Designing a minibinder against a mycothiol-dependent enzyme

A loop cysteine stands out at this site, in the company of several histidines and phenylalanines. The target is a maleylpyruvate isomerase family mycothiol-dependent enzyme from Actinomycetes, possibly just one domain of it, and the binder is a helical protein of 80 residues. All structures and effects described here come from comparing computer predictions, and none has been measured.

Target sequence: MTTTDVEALYTVERDRFAEDLAGLDDAAWRTPSLCRGWTVRDVCAHLLMPYELGFGSFIVGLAQARFNFDKLADRWARADRRTGAELTRPIAKTSAAGFAVPGAGELAPLAHLAIHSRDVRRPLGLAGRISPEAGRMVHNDLTSGKHSVGEDLLRGLRFQATDADWSRGEGPEVSGDVATLLSALNRRRAAAEDVAGAGADEFRSRLD

Starting binder: MRRRREEIEEEIEEVAEELKPRFEKLAKEFPNLLQAWLSPDKDELNKELQKELSKLDPEERELIKRLESLRKRAREAERE

Folding the sequences together gives this model.
């Protein structure tokens, strides 16, 4: 039962992330994130977008951004006037069921949280590990099928988690903990600096 | 003035509902939609989305033009 399992896993990861956010000072909120051009605060505003942006407003915003999702997401994050402290409570109240992105699949809320929470945690030096089961499920979803990060990144390399029973592919090894691999496979160059193994240099070169 | 803006925003939602079936169909047919949410600087995925939306029929294009006009009016109402 993936829906029930996803909600339980989402809640664990959400609560851990909200606890990290509750400890941040103003300087931390202004720190650049792994998303180019966004601060930690901006990423947290973006995390609320699929929960708070109504469908009609989403369509209008997308049209005004000339159907460029990056531009829409940037406008949303920058238009939000809430401080980081004010964003923490709404984030702590999200649920996987509330994630309103058509066609994104049942794992999308967990993937969205897991990836963007790392965009916050890594620059701040926070460990922020992802539970092994959540990591396995998200990695499987994002390395195969409809939501795959693509063979241009995956082919000919063996990705191996060090803190979960997950691996994918054959070839020179690219290893790291589940959270690091997830961030690196989703093209965060900073996270790719943290992976190890005989395949690590080749993997990093694919992000160029 | 806020009441007028709210009435325009409600109209925006109503017109957007006519586009909803197209976007739901797009979401089912566009395999990398999730990647746009996860990695907002993925230019190729955004280019694919823009290509699908450029195939809108004339009625859908008129709805988008109407939405853009309504949004401009809402911004003007904010300044009043």
């Amino acid at each position: 039962m993936t829906t029930t399992d996803v909600e339980a896993l989402y809640t664990v990861e959400r609560d851990r992330f909200a606890e990290d956010l509750a400890g941040l000072d103003d300087a931390a909120w202004r720190t650049p994130s792994l998303c180019r051009g966004w601060t930690v605060r901006d990423v947290c505003a973006h995390l609320l977008m699929p929960y708070e942006l109504g469908f009609g407003s989403f369509i209008v915003g997308l049209a005004q951004a000339r159907f460029n999702f990056d531009k829409l997401a940037d406008r949303w994050a920058r238009a939000d006037r809430r401080t980081g402290a004010e964003l923490t409570r709404p984030i702590a109240k999200t649920s996987a069921a509330g994630f309103a992105v058509p066609g994104a699949g049942e794992l999308a809320p967990l993937a969205h949280l897991a990836i963007h929470s790392r965009d916050v945690r890594r620059p701040l030096g926070l460990a922020g590990r992802i539970s092994p089961e959540a990591g396995r499920m998200v990695h499987n979803d994002l390395t195969s099928g409809k939501h795959s990060v693509g063979e241009d990144l995956l082919r000919g390399l063996r990705f191996q988690a060090t803190d979960a029973d997950w691996s994918r592919g054959e070839g020179p090894e690219v290893s790291g903990d589940v959270a690091t691999l997830l961030s690196a496979l989703n093209r965060r160059r900073a996270a790719a600096e943290d992976v190890a193994g005989a395949g690590a240099d080749e993997f990093r070169s694919r992000l160029d | 003035m806020r009441r007028r803006r709210e009435e325009i925003e409600e109209e925006i939602e109503e017109v957007a509902e006519e586009l909803k079936p197209r976007f739901e169909k797009l979401a089912k047919e566009f395999p990398n939609l999730l990647q746009a949410w996860l990695s907002p600087d993925k230019d190729e995925l955004n280019k694919e989305l823009q290509k699908e939306l450029s195939k809108l029929d004339p009625e859908e294009r008129e709805l988008i033009k109407r939405l853009e006009s309504l949004r401009k009016r809402a911004r003007e109402a904010e300044r009043e």

Each trial mutates the incumbent, meaning the best design so far. Initially that is the starting binder, which the model cannot place on the target with any confidence.

The first trial makes L53I in the binder's third helix, where Leu53 has no dependable contacts to list. The mutation is predicted to be neutral. Moving the branch point of an aliphatic side chain leaves the placement just as uncertain, and the incumbent stays.

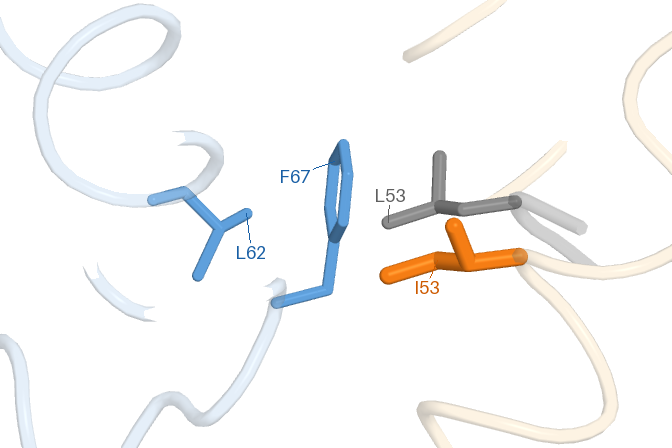
L53I near target Leu62 and Phe67, with the old side chain in gray, the new one in orange and target residues in blue. The close-ups each come from a single predicted structure, whose polar contacts are dashed; only those that persist from model to model count as bonds in the text.

F23D replaces an aromatic ring in the first helix with a short acid; what Phe23 touches is unknown at this stage. The variant is a poorer predicted binder. It also lacks a reliable binding mode, so contacts cannot explain the drop, though trading hydrophobic surface for charge is a plausible cost.

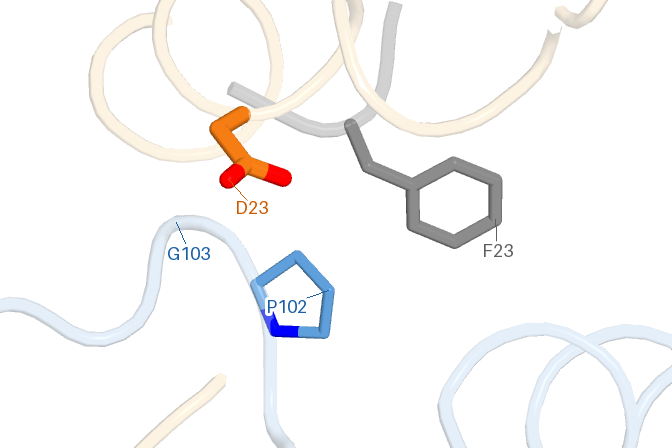
F23D beside target Pro102 and Gly103, with the old binder superposed on the new pose.

Next comes W37F in the second helix, again with no established partners for the old residue. Predicted affinity is essentially unchanged. Since neither version docks convincingly, this says little about which ring the position prefers, and Trp37 is kept.

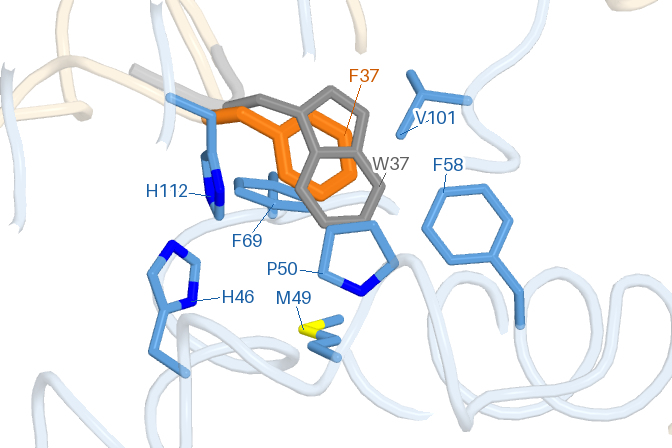
W37F among target His46, Met49, Pro50, Phe58, Phe69, Val101 and His112.

N32F puts a ring in place of a small amide in the same helix, where Asn32 has no assignable contacts. By the model, the variant is about as likely to bind as the incumbent. The extra hydrophobic surface does not settle the complex, and the mutation is dropped.

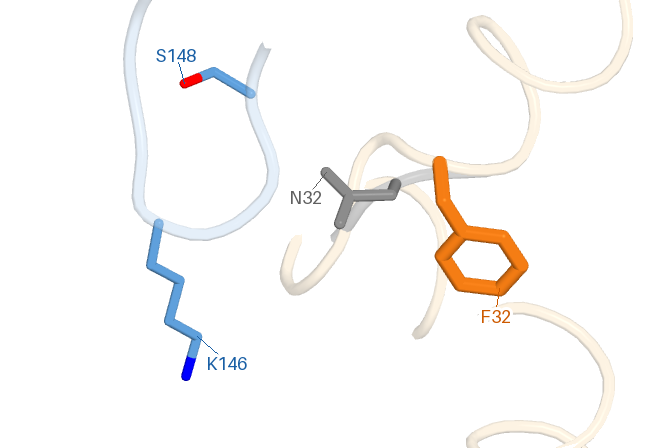
N32F with target Lys146 and Ser148.

The following trial combines I12F in the first helix with N46A in the third. Neither old residue has a defined partner. The pair is computed to be strongly favorable and becomes the incumbent, now with a confident placement. Binder Phe12 lies against target Gly56 and Val60, while binder Ala46 grazes target Phe67, Asn68 and Asp70. A glycine leaves room on a helix surface that a flat ring may cover, and alanine both favors a helix and takes little space. Either could matter, and the trial cannot divide the credit.

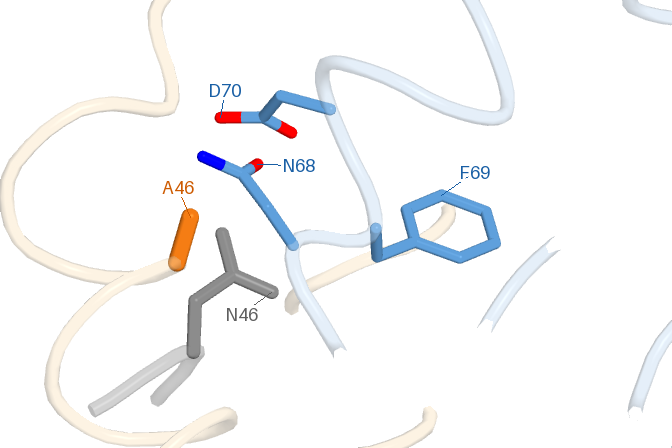
N46A with target Asn68, Phe69 and Asp70.

K20E reverses a charge in the first helix, where binder Lys20 rests against target Phe55. Predicted affinity is much lower, and the model can no longer place the binder reliably. Lysine's long hydrocarbon stem and positive tip both suit an aromatic neighbor, whereas glutamate is shorter and negative, which may account for the loss.

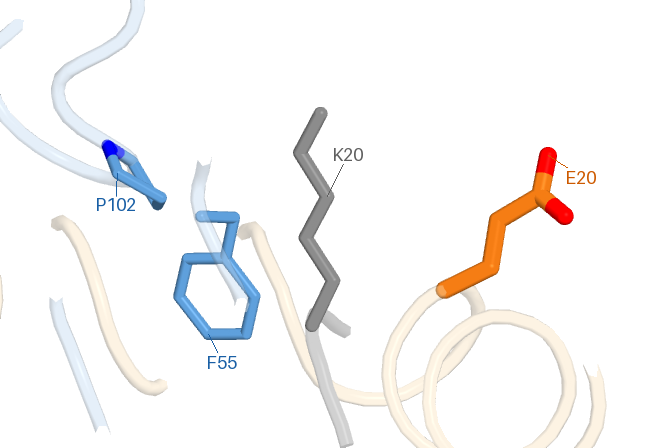
K20E near target Phe55 and Pro102, with the variant superposed on the earlier pose.

L67F and E68V change neighbors in the fourth helix. Binder Leu67 touches target Ile59, and binder Glu68 touches target Ala63. Together the mutations are predicted to be severely deleterious, leaving no trustworthy complex. The ring might crowd the interface, and valine is both short and a poor helix former, but this trial alone cannot separate those explanations.

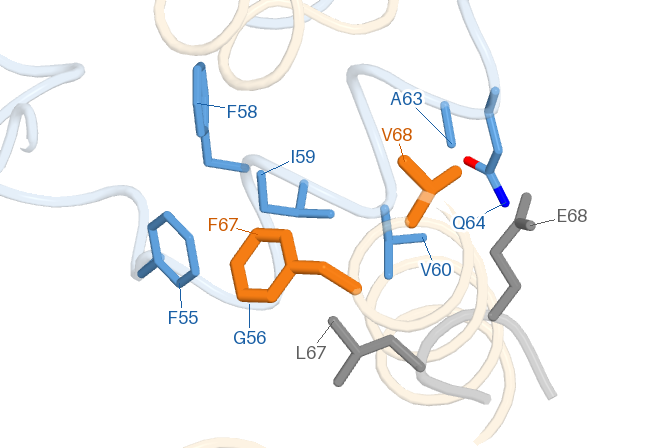
L67F and E68V with target Phe55, Gly56, Phe58, Ile59, Val60, Ala63 and Gln64.

L67F is then tried alone, altering only the leucine that meets target Ile59. This variant is a far poorer predicted binder, and its placement is again uncertain. The phenylalanine is therefore enough to do the damage, probably because a broad, rigid ring cannot fit where leucine does. Whether E68V is harmful remains open.

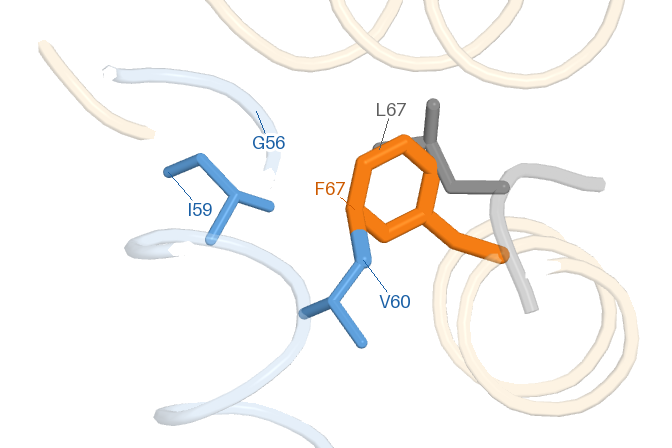
L67F with target Gly56, Ile59 and Val60.

L53F makes the same chemical swap in the third helix, where binder Leu53 now contacts target Phe67. The mutation is predicted to be beneficial and joins the incumbent. Phe53 keeps that partner and also reaches target Leu62, so the larger side chain appears to cover more of a hydrophobic patch. Isoleucine offered no extra size here, although it was tried before the binder had a settled position.

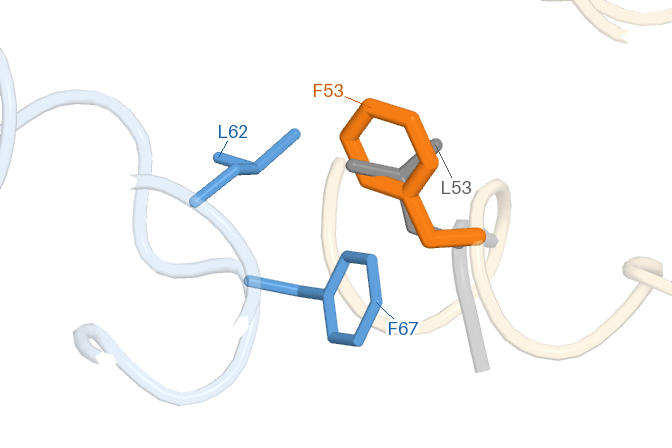
L53F with target Leu62 and Phe67.

W37D changes a residue with many neighbors. Binder Trp37 nestles among target His46, Met49, Pro50, Phe58, Phe69, Val101 and His112, and its backbone hydrogen-bonds to His46 and His116. The mutation is computed to be unfavorable. Asp37 hydrogen-bonds to His46 and His112 and retains the Phe69 contact and the backbone bond to His116, but gives up the other nonpolar partners. Nearby, binder Leu33 gains target Phe69 and binder Leu38 loses target His112. The new polar bonds apparently do not repay the loss of a large ring from a largely hydrophobic pocket, so Trp37 stays.

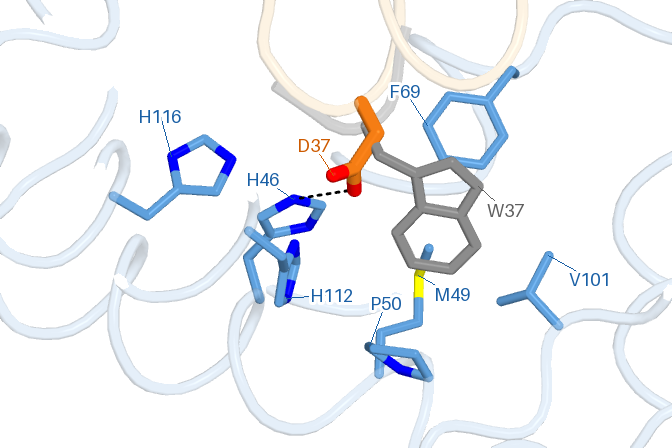
W37D among target His46, Met49, Pro50, Phe69, Val101, His112 and His116.

K20F and I64L come as a pair, in the first and fourth helices. Binder Lys20 lies on target Phe55, and binder Ile64 on target Ile59. By the model, the variant is much less likely to bind, and no dependable arrangement emerges. Losing lysine's charge or flexibility would fit the K20E result, but reshaping the side chain beside Ile59 could also be responsible.

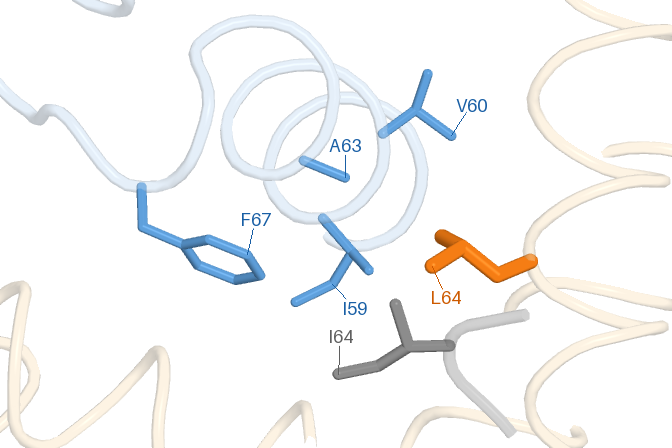
I64L with target Ile59, Val60, Ala63 and Phe67.

Another trial couples A27T with L67F. Binder Ala27, in the first helix, only brushes target Pro102 and Gly103, while binder Leu67 sits against target Ile59. Predicted affinity is far lower, with the docking left unresolved. L67F already did this by itself, so threonine evidently offers no rescue, and its own effect is hidden.

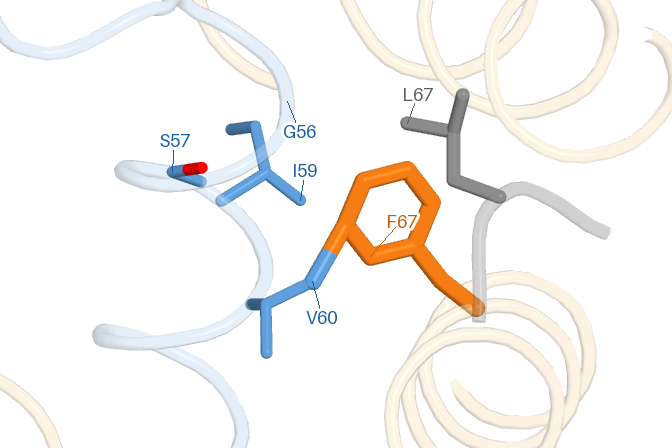
L67F with target Gly56, Ser57, Ile59 and Val60.

A16I enlarges a first-helix residue that makes only glancing contact with target Phe55 and Gly56. It is computed to be strongly unfavorable. Ile16 does press more fully against both, and there are gains elsewhere: binder Pro31 meets target Lys146, Trp37 hydrogen-bonds to target His112, and Ala46 reaches target Phe69. However, binder Leu19, Phe23 and Ala36 lose their contacts with target Ile59, Phe58 and Phe69, respectively. The likely reading is that isoleucine acts as a wedge, improving its own contacts while shifting the binder off others.

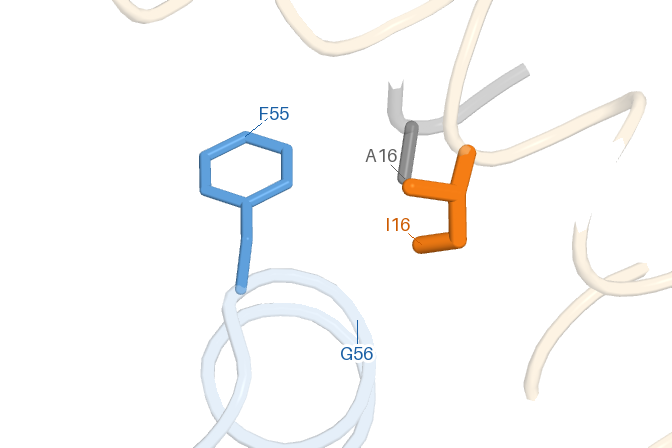
A16I with target Phe55 and Gly56.

F30L is next combined with L67F. Binder Phe30 lies in the loop after the first helix and has no consistent target partner; binder Leu67 still adjoins target Ile59. The result is a much poorer predicted binder that the model cannot position with confidence. This matches every other variant carrying L67F, so little can be concluded about F30L.

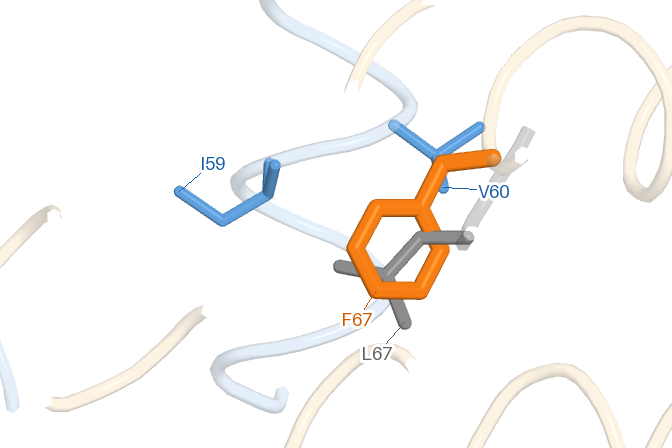
L67F with target Ile59 and Val60.

K42D reverses a charge in the loop before the third helix, where binder Lys42 leans on target Trp38 and Asp70. Predicted affinity is much higher, and this becomes the incumbent. Asp42 makes a backbone hydrogen bond to target Asp70. Farther off, binder Lys28 gains target Gly103, and the backbone of binder Pro31 hydrogen-bonds to target Ser148, including its main chain. Binder Phe23 loses target Phe58 and Pro102, and binder Pro40 loses a main-chain bond to target Arg36. Simple charge matching would argue against an acid near Asp70, so the contacts explain this only partly. Aspartate may favor a loop shape that seats the binder better.

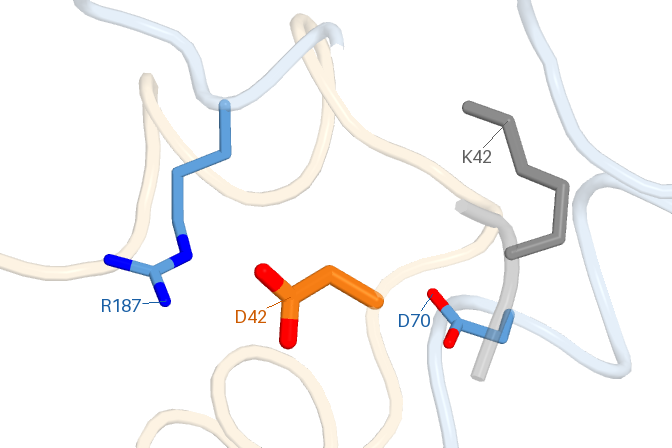
K42D with target Asp70 and Arg187, with the old binder superposed on the new pose.

K20E is tried on this incumbent, in which binder Lys20 touches both target Phe55 and Pro102. The mutation is predicted to be highly deleterious, and confidence in the placement disappears. The gains made elsewhere do not compensate, which supports the inference that lysine's length or charge matters here.

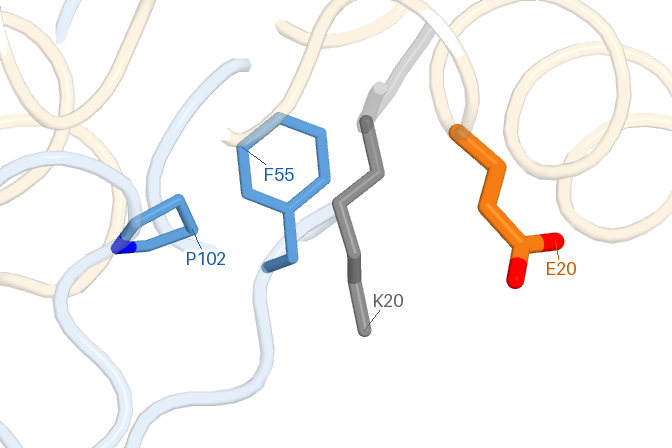
K20E beside target Phe55 and Pro102, with the variant superposed on the earlier pose.

The best design overall carries I12F, K42D, N46A and L53F. It is a far better predicted binder than the start and has a confidently modelled interface.

Final binder: MRRRREEIEEEFEEVAEELKPRFEKLAKEFPNLLQAWLSPDDDELAKELQKEFSKLDPEERELIKRLESLRKRAREAERE

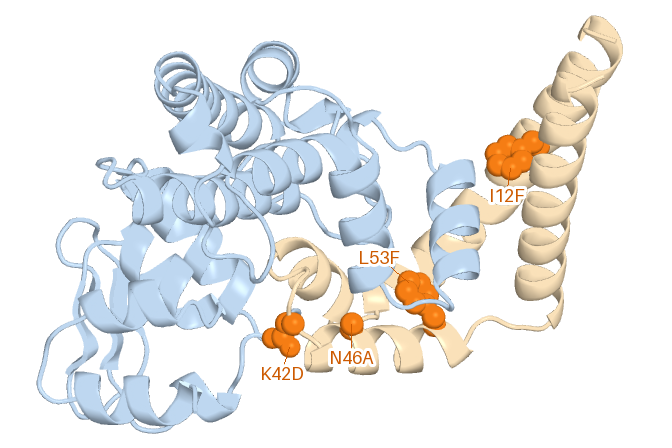
The whole final complex, with the target in pale blue, the binder in pale orange and side chains that differ from the start as orange spheres.

The predictions favor a binder that covers the target helix running from Phe55 to Ala63 with carefully sized side chains. On the binder, that means a small residue at 16, lysine at 20 and leucine at 67, with Leu19, Phe23 and Ile64 also gathered around target Ile59. A ring at binder position 53 is favored for bridging target Leu62 and Phe67. Phe12 and Ala46 are worth keeping together, since their benefit is only known as a pair.

A second cluster centers on binder Trp37, whose large ring occupies the pocket lined by target Met49, Pro50, Phe58, Phe69 and Val101. Beside it, binder Leu38 meets target Ala111, His112, Ile115 and Leu142, and binder Pro40 lies against target Cys35 and Trp38. Polar contacts surround this core, including hydrogen bonds to target Ser148 and Arg188, a salt bridge from binder Asp43 to target Arg36, and the backbone bond from the favored Asp42 to target Asp70. Several of these supporting positions are never varied, so their roles rest on the modelled structure alone.

The predictions argue against acids at binder positions 20, 23 and 37, isoleucine at 16 and phenylalanine at 67. Extra bulk is favored where it reaches a further hydrophobic neighbor, and seems costly where the two proteins already fit closely.